Researcher: The target is a HigA family addiction module antidote protein from Pseudomonadota: MRTLGYVTPGDVLREEFLEPLAISGRQLARDIGVAPNRISQLLKGERSVTAETALLLAKRFETSPEFWLNLQNSHDLEKARDKLSASGLSFPEWGPHSSVL

The starting binder is this nanobody: QVQLQESGGGLEQAGDSLRLSCAASGLTPRFYADGWFRQAPGKEREFVAYISSAGALIYYTNSVKGRFTISRDNAKNTVYLQMNSLKPEDTAVYYCARQERYDYYDREELYDYWGQGTQVTVSS

Modeller: All structures and outcomes here are computed predictions, with no experimental measurement behind them.

Researcher: Numbering each chain sequentially, the first candidate changes the binder's I to G at position 58 in CDR2, plus Y to F at 102, D to S at 103 and Y to P at 104 in CDR3. What happens?

Modeller: The modelled interface deteriorates, so the starting design remains our reference, the best so far. There, binder Y102 hydrogen-bonds to target E16 and rests against F17, T63 and F67, while the other mutated residues make little contact. The candidate cannot be placed reliably, and no single mutation can be blamed.

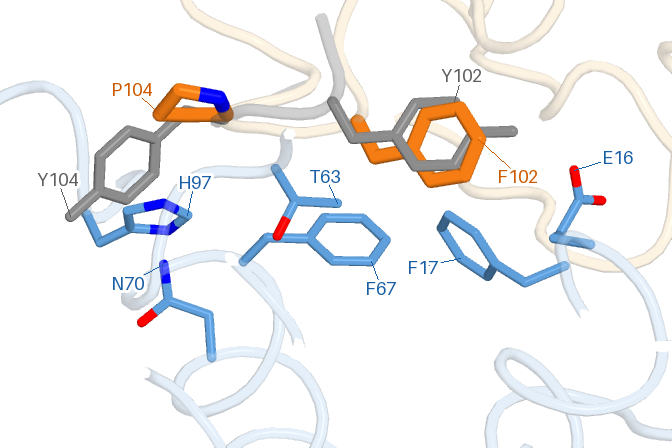
Y to F at 102 and Y to P at 104, overlaid on the reference pose, with old side chains gray, new ones orange and target residues, including E16, F17 and N70, blue. Throughout, dashed lines are the polar contacts of just the one model drawn; some don't hold up in repeat predictions, and the text doesn't count them.

Researcher: What about R to H at position 107, in CDR3?

Modeller: The modelled interface is essentially unchanged, and the reference stays. Neither side chain keeps contact with the target.

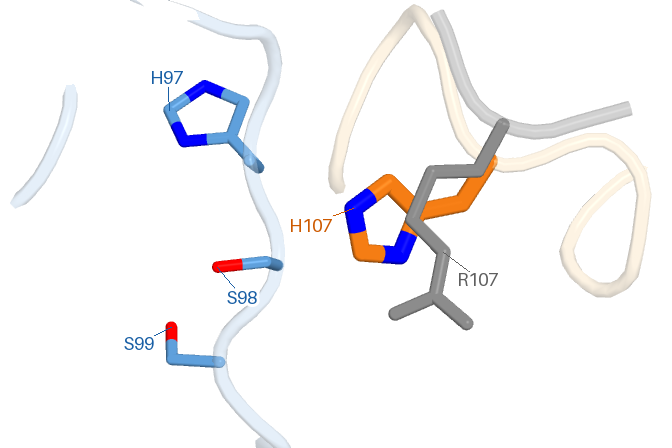
R to H at 107, with target H97, S98 and S99.

Researcher: And R to L at position 101, Y to F at 102, Y to N at 104 and Y to P at 105, all in CDR3?

Modeller: Together they make the modelled interface deteriorate. Phenylalanine lacks the hydroxyl that binder Y102 offers target E16, and proline restricts the loop's backbone. Either might matter, but there is no dependable pose to check.

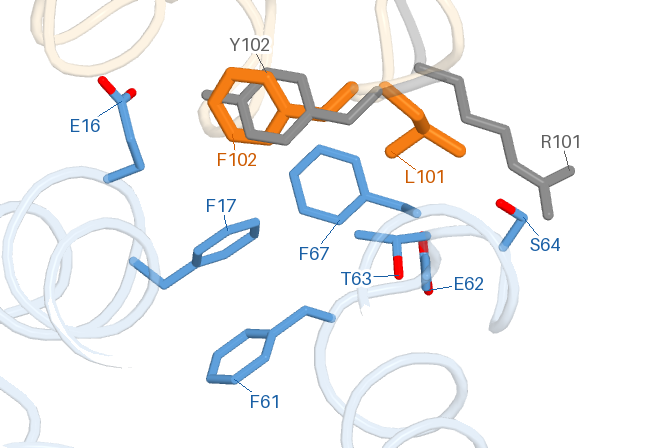
Y to F at 102 and R to L at 101, with target E16, F17, E62 and T63.

Researcher: Suppose we change G to S at position 55, L to A at 57 and Y to R at 59 in CDR2, with D to L at 103.

Modeller: The modelled interface deteriorates sharply, leaving the binder's placement uncertain. In the reference, binder L57 lies against target V12, F67 and L71. Alanine would cover less of that hydrophobic patch, though the accompanying mutations may also contribute.

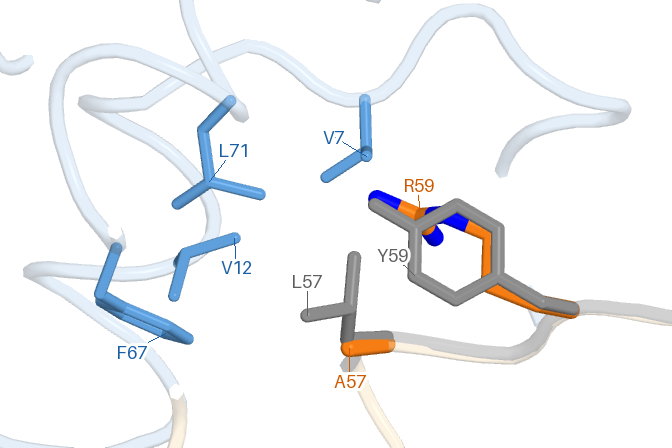
L to A at 57 and Y to R at 59, overlaid on the reference pose, with target V12, F67 and L71.

Researcher: How does R to N at position 101 fare?

Modeller: It leaves the modelled interface about level and is not kept. Arginine only grazes target E62 and T63, and asparagine grazes E62. Binder S53 loses its backbone hydrogen bond to target E16 at no apparent cost.

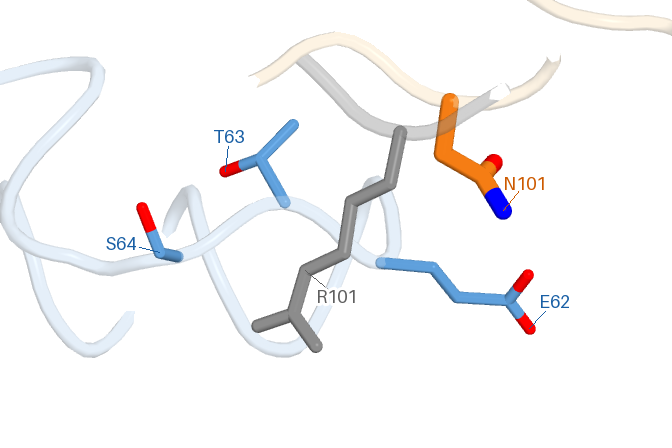
R to N at 101, with target E62, T63 and S64.

Researcher: What does R to E at position 107 do?

Modeller: The modelled interface holds steady, so the reference stands. Glutamate brushes target H97, while binder A56 and Y105 gain hydrogen bonds to target R2 and P96, respectively. Those additions bring no clear benefit.

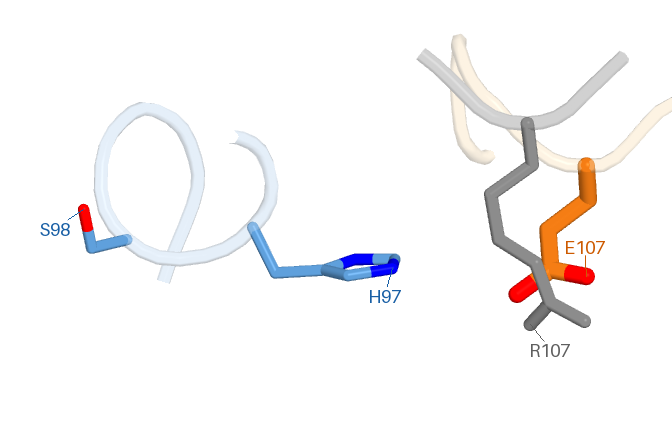
R to E at 107, with target H97 and S98.

Researcher: Take S to R at position 53, L to W at 57, I to T at 58 and Y to T at 102.

Modeller: There is a large deterioration in the modelled interface, and no trustworthy pose emerges. Binder S53 originally hydrogen-bonds to target E16. Bulky residues at 53 and 57 may crowd CDR2, and threonine may fall short of target F17 and F67, but these effects cannot be separated.

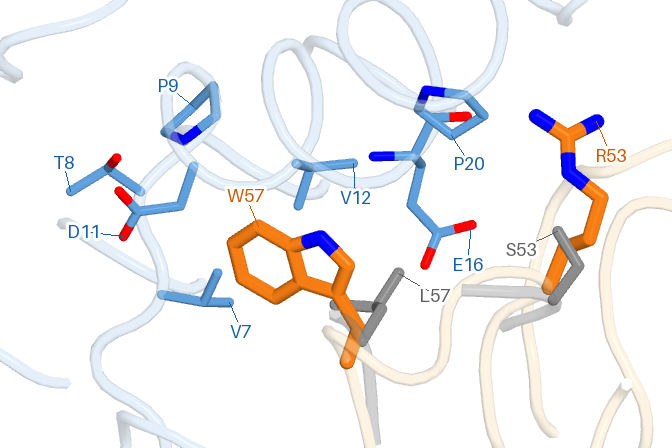
L to W at 57 and S to R at 53, overlaid on the reference pose, with target V12, E16 and P20.

Researcher: And G to A at position 55?

Modeller: The modelled interface is much the same, so glycine stays. Both residues hydrogen-bond to target E16 through the backbone, which probably explains why a methyl group matters little.

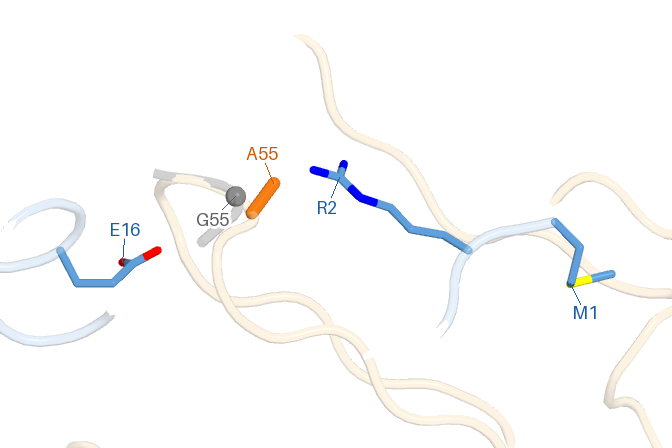
G to A at 55, with target M1, R2 and E16.

Researcher: What about D to S at position 106, in CDR3?

Modeller: No real change in the modelled interface follows, and the mutation is dropped. Either residue only skims target H97. Binder S53 again gives up its backbone bond to target E16 without evident harm.

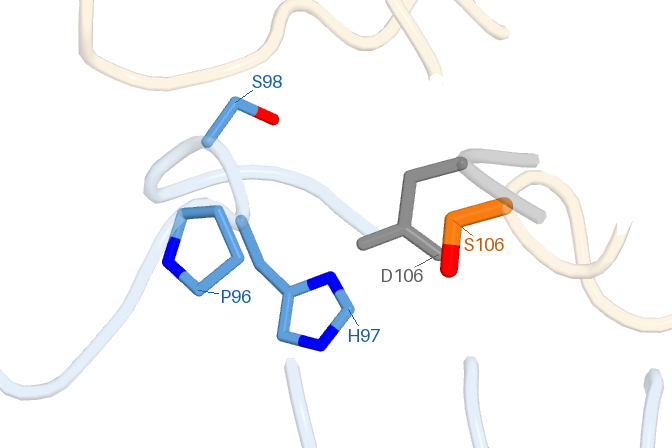
D to S at 106, with target P96, H97 and S98.

Researcher: How does A to F at position 56, in CDR2, turn out?

Modeller: The modelled interface improves, making this the new reference. Alanine contacts target E15 and E16; phenylalanine spreads across V7, D11, V12 and E15 while keeping the backbone bond to E16. Covering those valines may help. The pose also shifts: binder R101 and D103 settle against target T63 and S64, respectively, and binder G55 loses its bond to target E16.

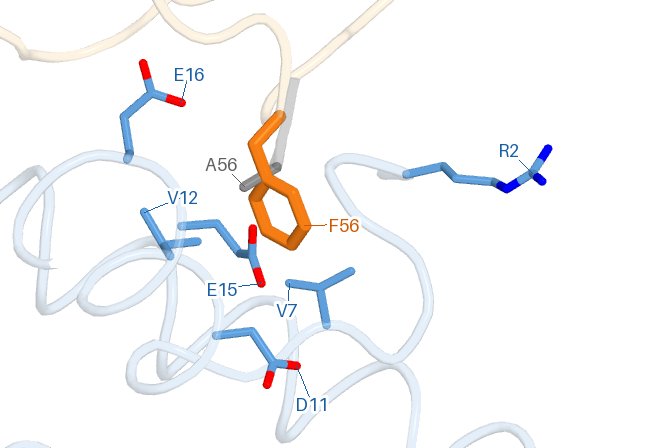
A to F at 56, with target V7, D11, V12, E15 and E16.

Researcher: On that background, what does Y to L at position 102 do?

Modeller: It improves the modelled interface and is carried forward. Leucine loses the hydrogen bond to target E16 but retains contact with F17, T63 and F67. Its backbone stays paired with target S64 and gains further hydrogen bonding there. A compact nonpolar side chain seems to suit this patch, even though binder D103 now approaches the like-charged target E66 and binder L57 leaves target V12.

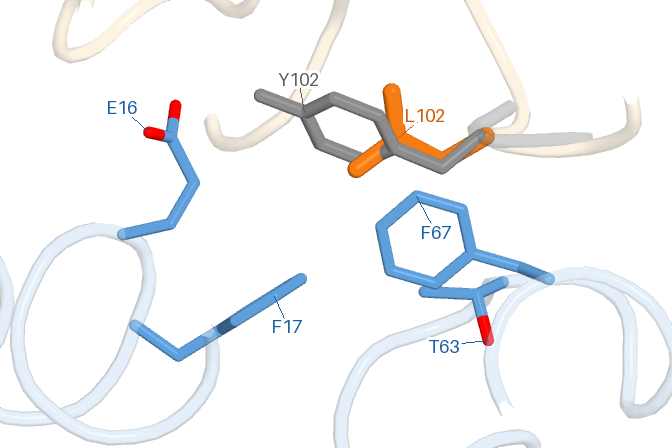
Y to L at 102, with target E16, F17, T63 and F67.

Researcher: And F to H at position 56?

Modeller: With histidine, the modelled interface deteriorates, so F56 stays. The more polar ring contacts target E15 and E16, leaving V7, D11 and V12. Binder G55 regains its bond to target E16, but binder S53 stops hydrogen-bonding to it altogether. Either loss could contribute.

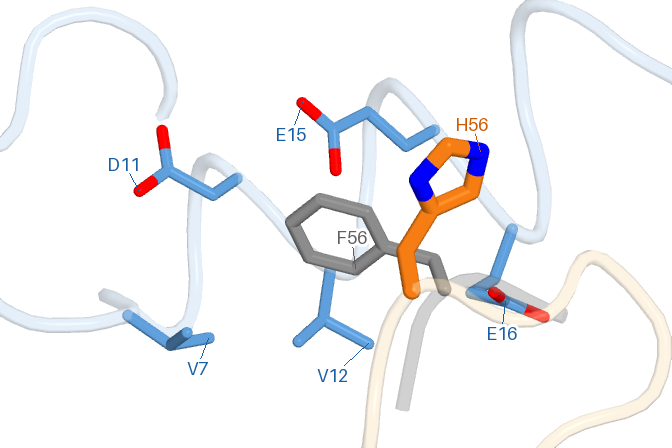
F to H at 56, with target V7, D11, V12, E15 and E16.

Researcher: What happens with D to A at position 103?

Modeller: The modelled interface deteriorates greatly. Alanine removes the negative charge near target E66, but also the hydrogen bond and close fit to S64. Binder L102 loses some backbone bonding to target S64, and binder Y104 leaves target E66. Aspartate may therefore organize this stretch of CDR3, outweighing any repulsion.

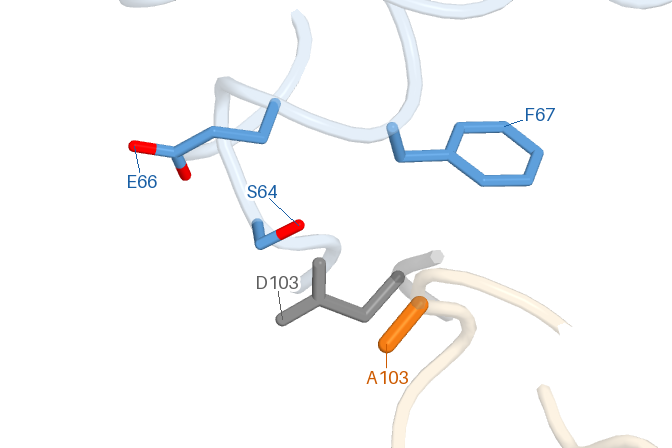
D to A at 103, with target S64, E66 and F67.

Researcher: Consider S to A at position 53, L to F at 57, Y to F at 59 and L to F at 102.

Modeller: This candidate's modelled interface deteriorates severely, with no reliable placement. Alanine removes the hydroxyl that binder S53 offers target E16, and rings replace the leucines beside target F67. Lost bonding and crowding are plausible causes, but neither is isolated.

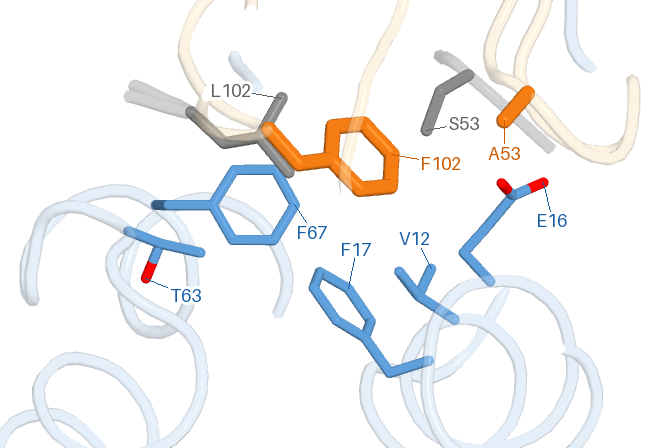
L to F at 102 and S to A at 53, with target E16, F17, T63 and F67.

Researcher: What about P to S at position 29 in CDR1, A to L at 54 in CDR2, F to A at 56 and R to K at 101?

Modeller: The modelled interface improves, and all four enter the reference. Binder L54 keeps its contacts with target E16 and reaches the nonpolar P20. Binder A56 surrenders phenylalanine's wider reach, while G55 and L57 recover contact with target E16 and V12, respectively. Binder S53 loses its backbone bond to target E16, binder K101 rests on target T63 as arginine does, and position 29 still makes no lasting contact. Reaching P20 may help, but the credit belongs to the combination.

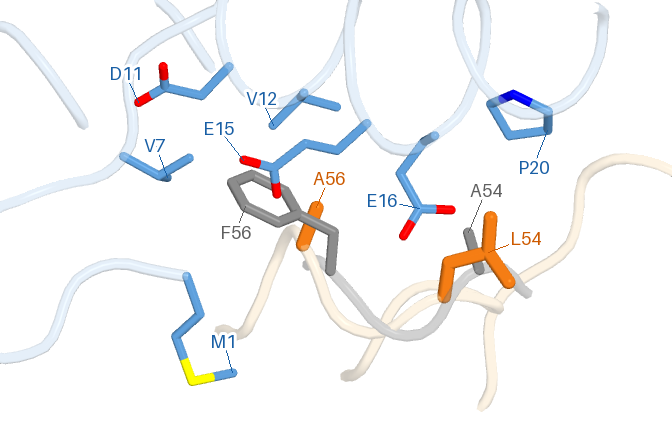
F to A at 56 and A to L at 54, with target V12, E15, E16 and P20.

Researcher: How does L to Y at position 102 fare here?

Modeller: The modelled interface deteriorates, so leucine remains. Tyrosine restores the hydrogen bond to target E16 and still meets F17, T63 and F67, but loses some backbone bonding to S64. As in the opposite swap, seating the backbone seems more valuable than the hydroxyl's bond.

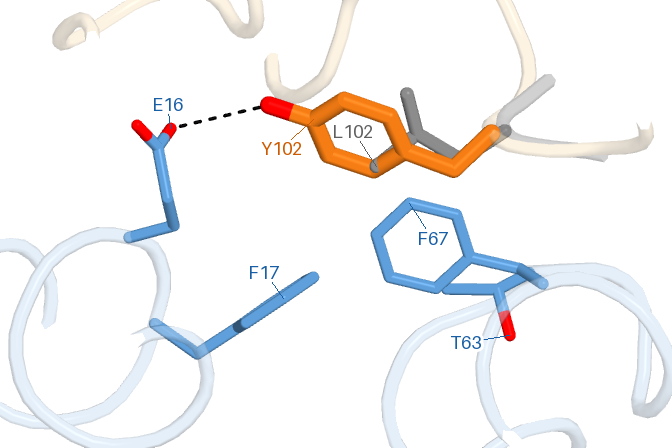
L to Y at 102, with target E16, F17, T63 and F67.

Researcher: And F to L at position 31, in CDR1?

Modeller: A steep deterioration of the modelled interface follows. Binder F31 nestles against target F17 and L21, whereas the leucine candidate has no dependable pose. Both side chains are hydrophobic, which suggests that the ring's size or shape matters.

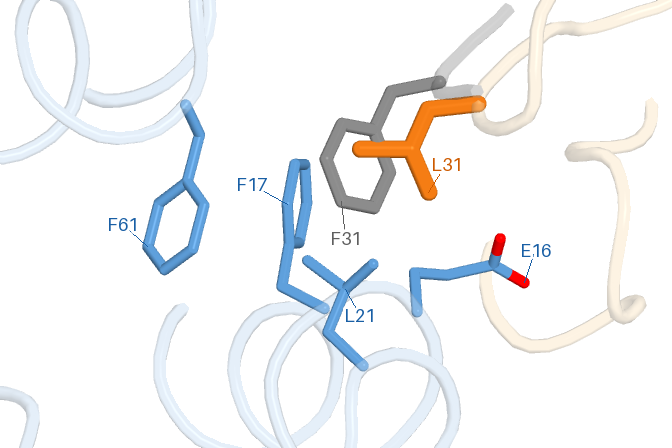
F to L at 31, with target F17, L21 and F61.

Researcher: Which design is best overall?

Modeller: The current reference, whose modelled interface is confidently predicted and greatly improves on the start. It carries P to S at 29, A to L at 54, R to K at 101 and Y to L at 102, with alanine restored at 56: QVQLQESGGGLEQAGDSLRLSCAASGLTSRFYADGWFRQAPGKEREFVAYISSLGALIYYTNSVKGRFTISRDNAKNTVYLQMNSLKPEDTAVYYCARQEKLDYYDREELYDYWGQGTQVTVSS

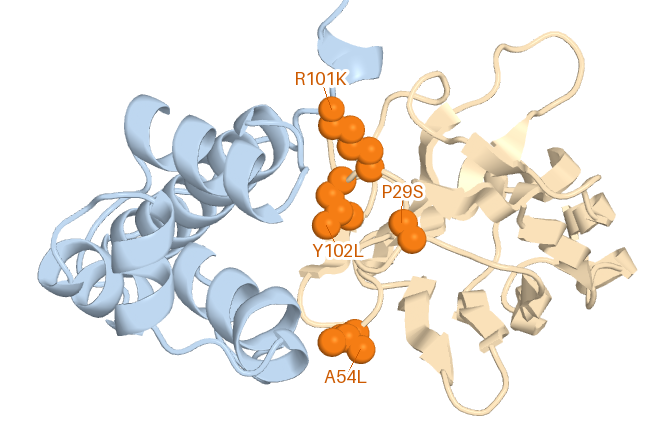
The final complex, with the target pale blue, the binder pale orange and side chains that differ from the start as orange spheres.

Researcher: What does this target want from a binder?

Modeller: The predictions favor hydrogen bonds around target E16, supplied by binder S52, S53 and the backbone from 54 to 56. They also favor well-fitted hydrophobic side chains: binder F31 against target F17 and L21, binder L57 against target V12, F67 and L71, and possibly binder L54 against target P20. In CDR3, they prefer leucine at 102, against target F17, T63 and F67, and aspartate at 103, bonding to target S64.

Binder position 56 depends on context, while 101, 106 and 107 tolerate the single mutations tried. The predictions argue against leucine at 31, histidine at 56, tyrosine at 102 and alanine at 103, and against the combined mutations that replace 57 or 102.